Client: A phenylalanine on a helix, next to several strands, marks the site on my target, a FimD/PapC N-terminal domain-containing protein from Serratia fonticola.

The target is: MPGTYLVGIYLNDSLVDTRDVSFVGVNGKLQPQLTASYLGNIGVKLAAFPPLQQLPVEQPVTDLGRYIPQAGSQFDFTQQRLNLSIPQAALSNEGASAG

The starting minibinder is: GLSAEEREELWEALQRILQESLEGAESVDDYGERVRERFEELRASLASPALRRAVRQNLRFFENLVDDPEQRAQFARALERARRRQRRRRRRRR

Co-folded model of the target and the binder:
């Protein structure tokens, strides 16, 4: 069911954002439409993944694991929660204290 | 559009309805009815057309998921987990 849904975005079990996310149907599965720029804004080291960094600014990233080994996404509709699993090595400044 | 603050507050309200309805529901169909009723009550209490539209959009999406056979099984598993959690809470309260 394509559409836009208001979700809490969790990065490795931490809530990092609340926003509308568009979903499209691909082979019967709902795919969230997030861009590489957005992933960078929440902490992904885009420079470590040139194919991801070089995607057009408005192009959604399909299948995070294609670009970031072992990464994935899962939507929990009973919690209206989009879970992003991203290895620590792919994240910038995770756990860095506010300066 | 909605401000960032409006989105966060709305999301918290919708999430709360989804969770509370899940804990009280007797079946997947009952869950769907409870969510629909509470989403409509929330929508009716909102003055902003953008907020009212957002609630309606999210309700429609939720209802389409409940009608999908694969997602119904996922709802049923979530319902069972919630009922188990409630039983443990009642046993701990003395």

Consultant: All the structures and binding outcomes here are computational estimates, and none has been measured.

Client: Round one is L18N/Q57R. Binder Leu18 rests against target Thr78 and Gln80, while Gln57 has no steady partner. Does predicted binding weaken or strengthen?

Consultant: It strengthens, making this the running best. Asn18 hydrogen-bonds to the backbone of target Phe77 and Thr78, and Arg57 forms a salt bridge with target Asp20. Either polar pairing could explain the gain.

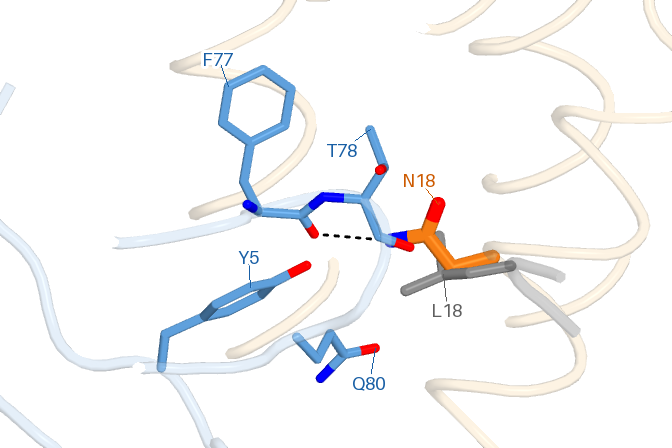
L18N near target Phe77 and Thr78, with the old side chain gray, the new one orange and target residues blue. Only one of the repeated predictions is pictured each time, with dashes for its possible hydrogen bonds; the text goes by what most predictions agree on, which may be fewer bonds.

Client: Assume Y31V/R57F comes next. Binder Tyr31 grazes target Thr78, and Arg57 pairs with Asp20. Is binding predicted to drop?

Consultant: Yes, it is. Neither replacement keeps a steady target contact, and phenylalanine's inability to pair with an acid probably contributes.

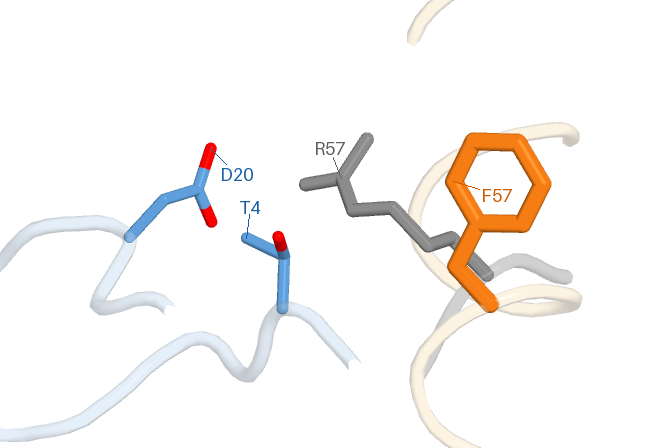
R57F near target Thr4 and Asp20.

Client: I need to match the running best. Binder Trp11 covers target Leu6, Val7, Gly8, Tyr10, Leu15 and Thr18 and hydrogen-bonds to Gln80's backbone; Leu14 brushes Leu6 and Gln80. Does W11A/L14N clear that bar?

Consultant: No, it's predicted to fall far short. No reliable pose emerges, though losing the broad indole ring is a plausible cause.

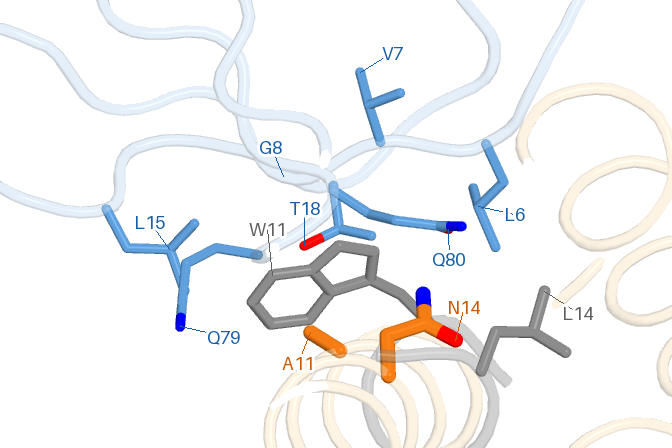
W11A/L14N near target Leu6, Val7, Gly8 and Gln80.

Client: L14S/R57K changes that lightly touching leucine and the arginine paired with target Asp20. Weaker or stronger?

Consultant: Much weaker, by prediction. Ser14 grazes target Gln80, and Lys57 bonds to Thr4's backbone instead of Asp20. Charge alone may not replace arginine's reach, but serine could also destabilize the binder's helix.

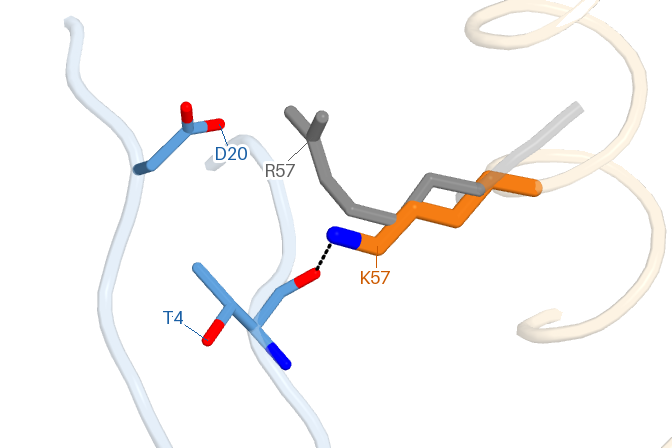
R57K near target Thr4 and Asp20.

Client: Take N18H/Q74R. Binder Asn18 bonds to the target backbone at Phe77 and Thr78; Gln74 has no steady contact. Is a drop expected?

Consultant: Yes, binding is predicted to drop. His18 bonds to target Tyr5 and leans on Gln80, while Arg74 skims Gly28 and Lys29. A compact amide may suit that backbone better.

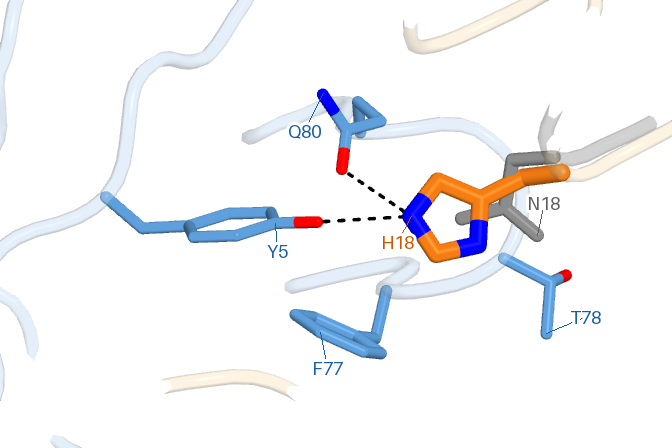
N18H near target Tyr5, Phe77, Thr78 and Gln80.

Client: Does R7A/F61M at least equal the running best? Binder Arg7 bonds to target Thr18's backbone, and Phe61 nestles among target Gly3, Thr4, Tyr5, Phe23 and Phe75.

Consultant: No, its computed binding falls short. Ala7 hardly reaches the target, and Met61 keeps only Tyr5 and Phe75 as partners, suggesting a ring fills this patch better.

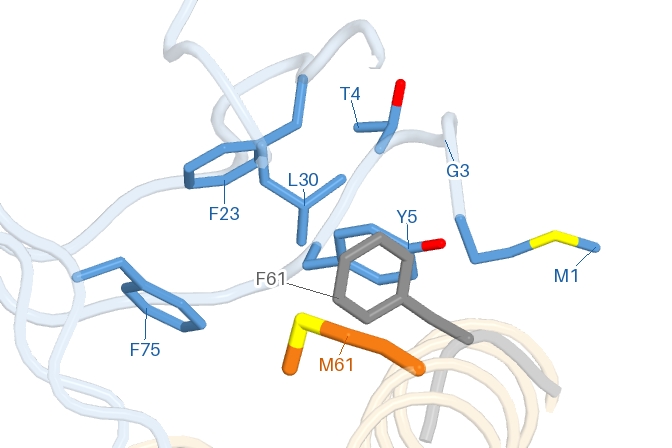
F61M near target Tyr5, Phe23 and Phe75.

Client: Which way does W11I/E70N move binding? Binder Trp11 spans the target's strands, and Glu70 brushes target Asn27 and Gly28.

Consultant: Predicted binding weakens greatly. Ile11 holds only target Leu6 and Val7, and Asn70 has no steady partner. Lost coverage and the missing bond to Gln80's backbone are likely causes.

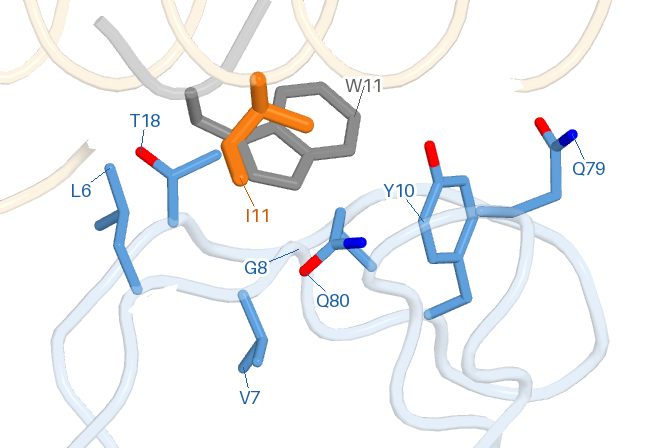
W11I near target Leu6, Val7 and Tyr10.

Client: Suppose W11R/Q15R replaces that tryptophan and binder Gln15, which hydrogen-bonds with target Gln79 and Gln80. Is binding predicted to fall?

Consultant: No, it stays about level, and the running best stands. Arg11 covers much of the same surface and bonds to target Tyr10 and the backbone of Gln79 and Gln80; Arg15 bonds to Gln79. A long, flat-ended hydrogen-bond donor can apparently replace tryptophan, at least alongside Arg15.

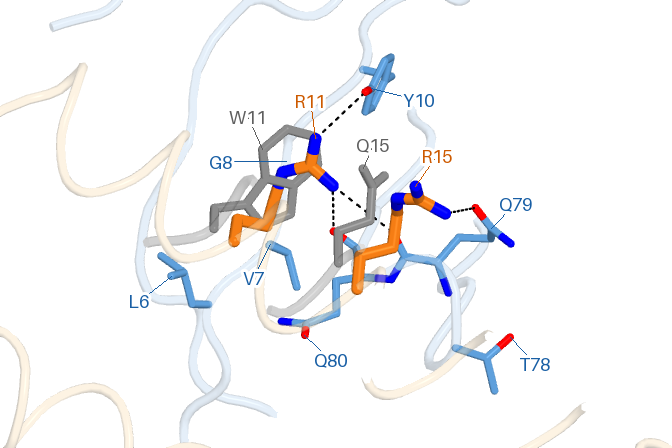
W11R/Q15R near target Tyr10, Gln79 and Gln80.

Client: Is W11M/Y31F as good as the running best? It changes the same strand-covering tryptophan and the tyrosine grazing target Thr78.

Consultant: No, it's predicted to be far worse. Phe31 still grazes Thr78. Met11 touches target Leu6, Val7 and Thr18 but cannot donate the bond to Gln80, so hydrophobicity alone seems insufficient.

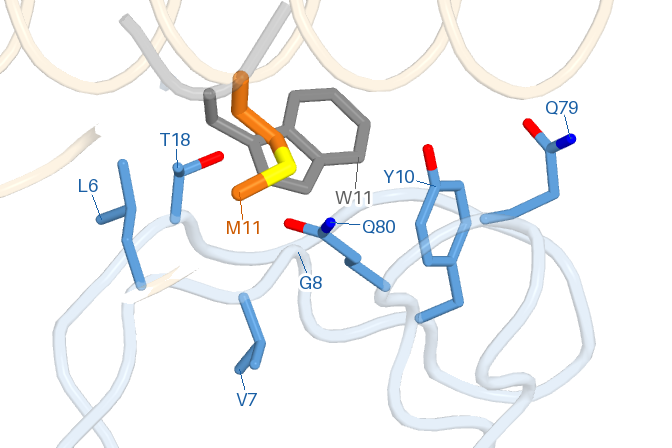
W11M near target Leu6, Thr18 and Gln80.

Client: Does L14Y/N58W weaken or strengthen the association? Binder Leu14 skims target Leu6 and Gln80; Asn58 lies against Tyr5 and bonds to Leu6's backbone.

Consultant: It weakens sharply in the prediction. There is no trustworthy pose to inspect, but the larger rings may crowd the target's strand.

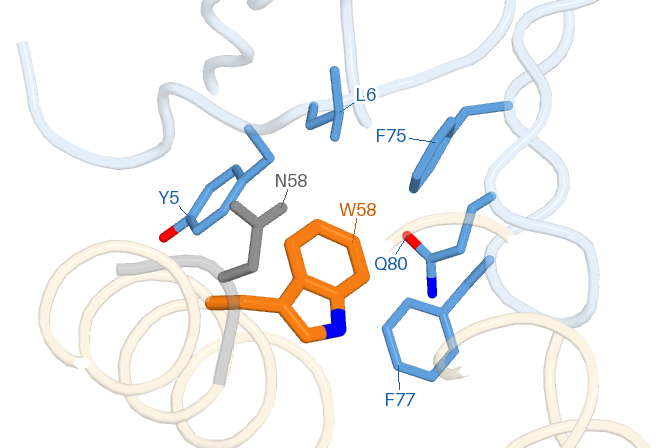
N58W near target Tyr5 and Leu6.

Client: With Y31K/F39M, is binding expected to drop? Binder Tyr31 and Phe39 only brush target Thr78 and Gln80, respectively.

Consultant: Yes, a large drop is predicted. Neither replacement steadily touches the target. Such light contacts hardly explain it; perhaps these second-helix aromatics support the binder's fold.

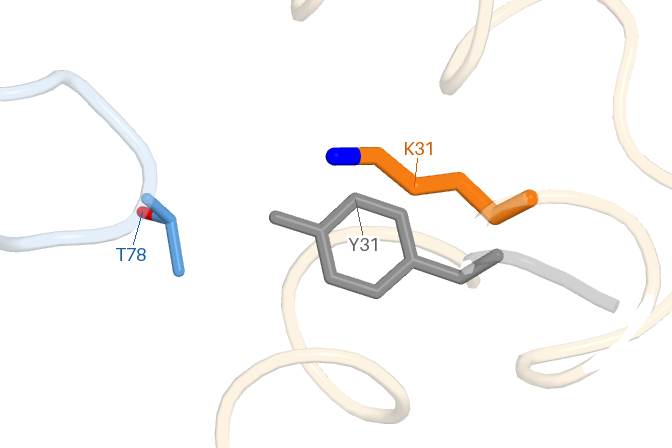
Y31K near target Thr78.

Client: N58S/F61I alters the asparagine bonded to target Leu6 and the ring beside Tyr5 and Phe23. Does it hold up against the running best?

Consultant: No, it's predicted to miss widely, with no dependable pose. Shorter side chains may forfeit both the backbone bond and the aromatic packing.

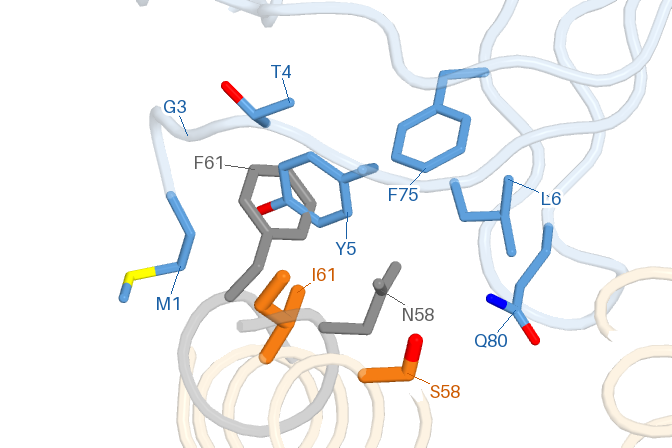
N58S/F61I near target Tyr5, Leu6 and Phe75.

Client: In E8R/L65V, binder Glu8 starts against target Thr18, and Leu65 against Leu30 and Phe77. Weaker or stronger?

Consultant: Predicted binding strengthens, and this becomes the running best. Arg8 makes a backbone hydrogen bond with target Thr18, while Val65 keeps leucine's partners. The bond or the charge reversal may help, but neither mutation is tested alone.

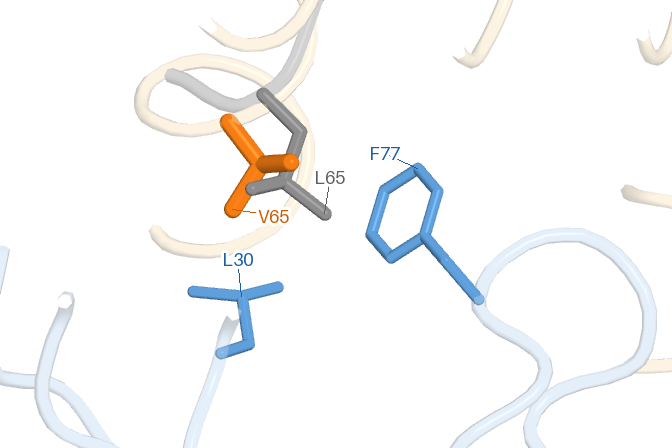
L65V near target Leu30 and Phe77.

Client: Assume L14Q/Q15R is added. Binder Leu14 grazes target Leu6 and Gln80, and Gln15 rests on Gln79. Does predicted binding drop?

Consultant: No, it stays roughly level, so neither is kept. Gln14 remains a light contact, and Arg15 adds hydrogen bonds to target Gln79. Those may merely replace bonds to water.

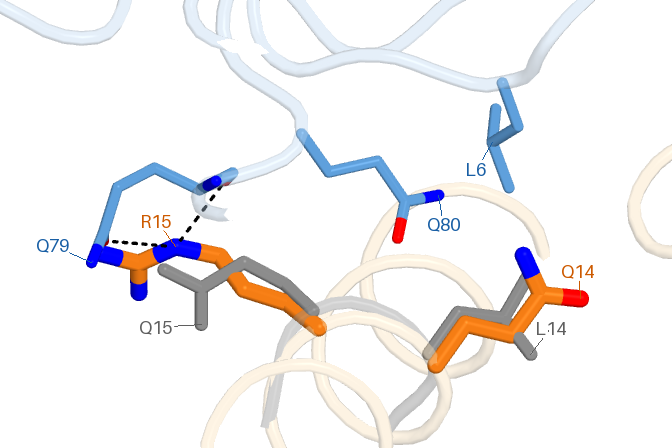
L14Q/Q15R near target Leu6, Gln79 and Gln80.

Client: L14Q/Q71G changes that same leucine and binder Gln71, which bonds to target Gly28's backbone. Does it clear the bar?

Consultant: No, modelled binding falls far below it. Gln14 skims target Leu6, and Gly71 skims Phe77. Since L14Q is tolerated alongside Q15R, glycine is the likelier cause, removing a bond and perhaps loosening the helix.

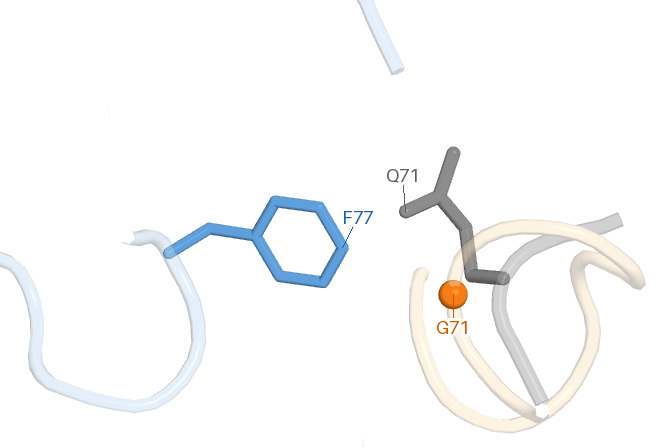
Q71G near target Phe77, with the old binder laid onto the new pose.

Client: What does F62S/E70K do to the association? Binder Phe62 presses on target Phe77, and Glu70 brushes Gly28.

Consultant: It's predicted to weaken it greatly. Neither new residue holds a target contact. Losing the packing between rings probably matters, though the charge reversal could too.

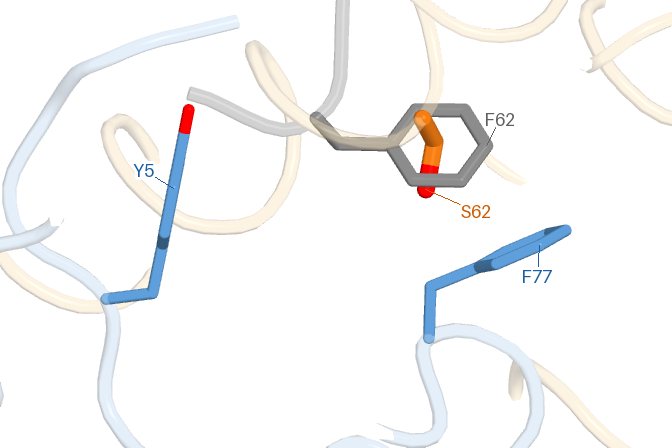
F62S near target Tyr5 and Phe77.

Client: Consider R7L/F75A. Binder Arg7 touches target Leu6 and bonds to Thr18's backbone; the binder's Phe75 meets target Phe77. Is a drop predicted?

Consultant: No, computed binding is about level, leaving the running best unchanged. Leu7 still touches Leu6 and Ala75 still reaches Phe77, which may be enough.

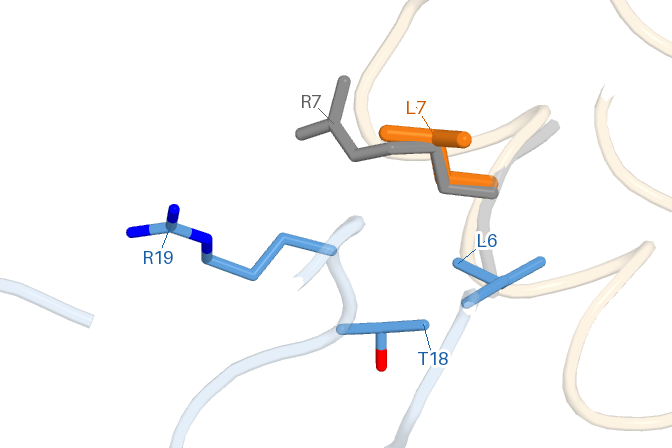
R7L near target Leu6 and Thr18.

Client: Does F61Q/F62I match the running best? Both binder rings touch target Phe77, and Phe61 also meets Gly3, Thr4, Tyr5 and Phe23.

Consultant: No, it's predicted to trail far behind. Gln61 contacts only target Tyr5 and Phe75, and Ile62 just grazes Gln80. This aromatic patch seems to prefer aromatic partners.

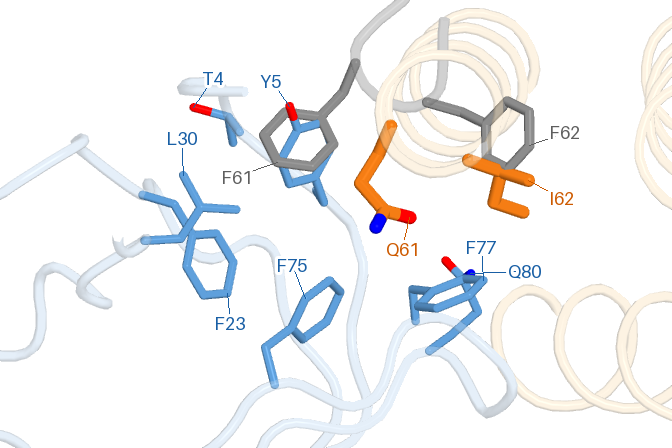
F61Q/F62I near target Tyr5, Phe23, Phe75 and Phe77.

Client: And F62M/R87A, weaker or stronger? Binder Phe62 sits against target Phe77, while Arg87 has no steady target contact.

Consultant: Much weaker, the prediction says. Neither replacement engages the target. Flexible methionine probably cannot stand in for the ring, although an indirect effect of R87A is possible.

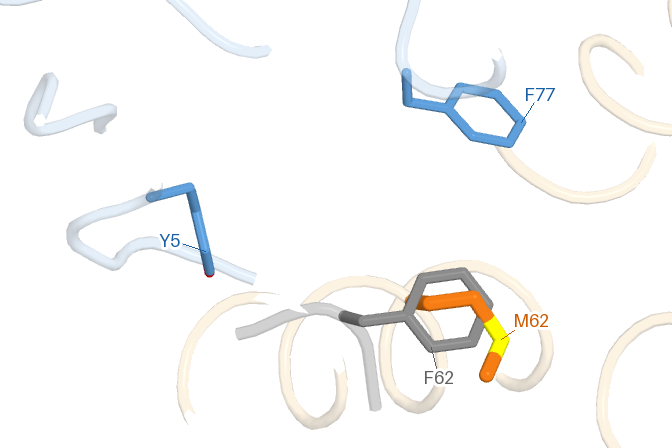
F62M near target Tyr5 and Phe77.

Client: Which design comes out best overall?

Consultant: The one carrying E8R/L18N/Q57R/L65V, predicted to bind better than the start, with a confidently modelled interface: GLSAEERRELWEALQRINQESLEGAESVDDYGERVRERFEELRASLASPALRRAVRRNLRFFENVVDDPEQRAQFARALERARRRQRRRRRRRR

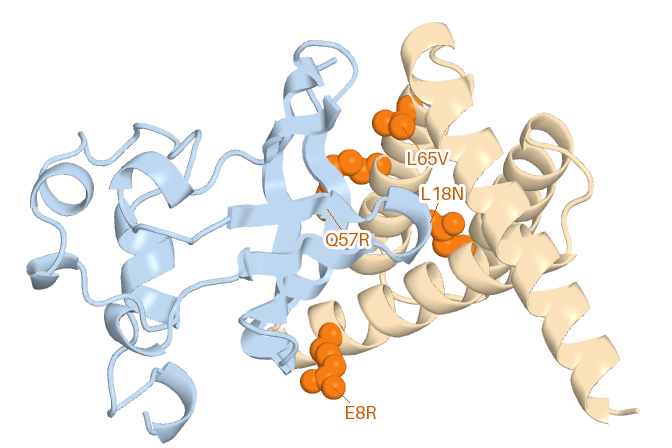
The final complex, with the target pale blue, the binder pale orange and the side chains of E8R/L18N/Q57R/L65V as orange spheres.

Client: So what does this target want from a binder?

Consultant: The predictions favor a large hydrogen-bond donor at binder position 11, covering the target's strands and reaching Gln80's backbone: tryptophan, or arginine alongside Arg15. They favor aromatic rings at binder 61 and 62, against the target's Tyr5 and Phe77 patch, and amides at 18, 58 and 71 that bond to target backbone. Binder Arg57 is the preferred partner for target Asp20, and Arg8 with Val65 is favored as a pair.

They disfavor small or aliphatic replacements for those aromatics, glycine at binder 71, added bulk at 14 and 58 together, and losing the binder's Tyr31 and Phe39 together. Binder positions 7, 15 and 75 look more forgiving. Because the mutations come in pairs, each single-position preference remains an inference.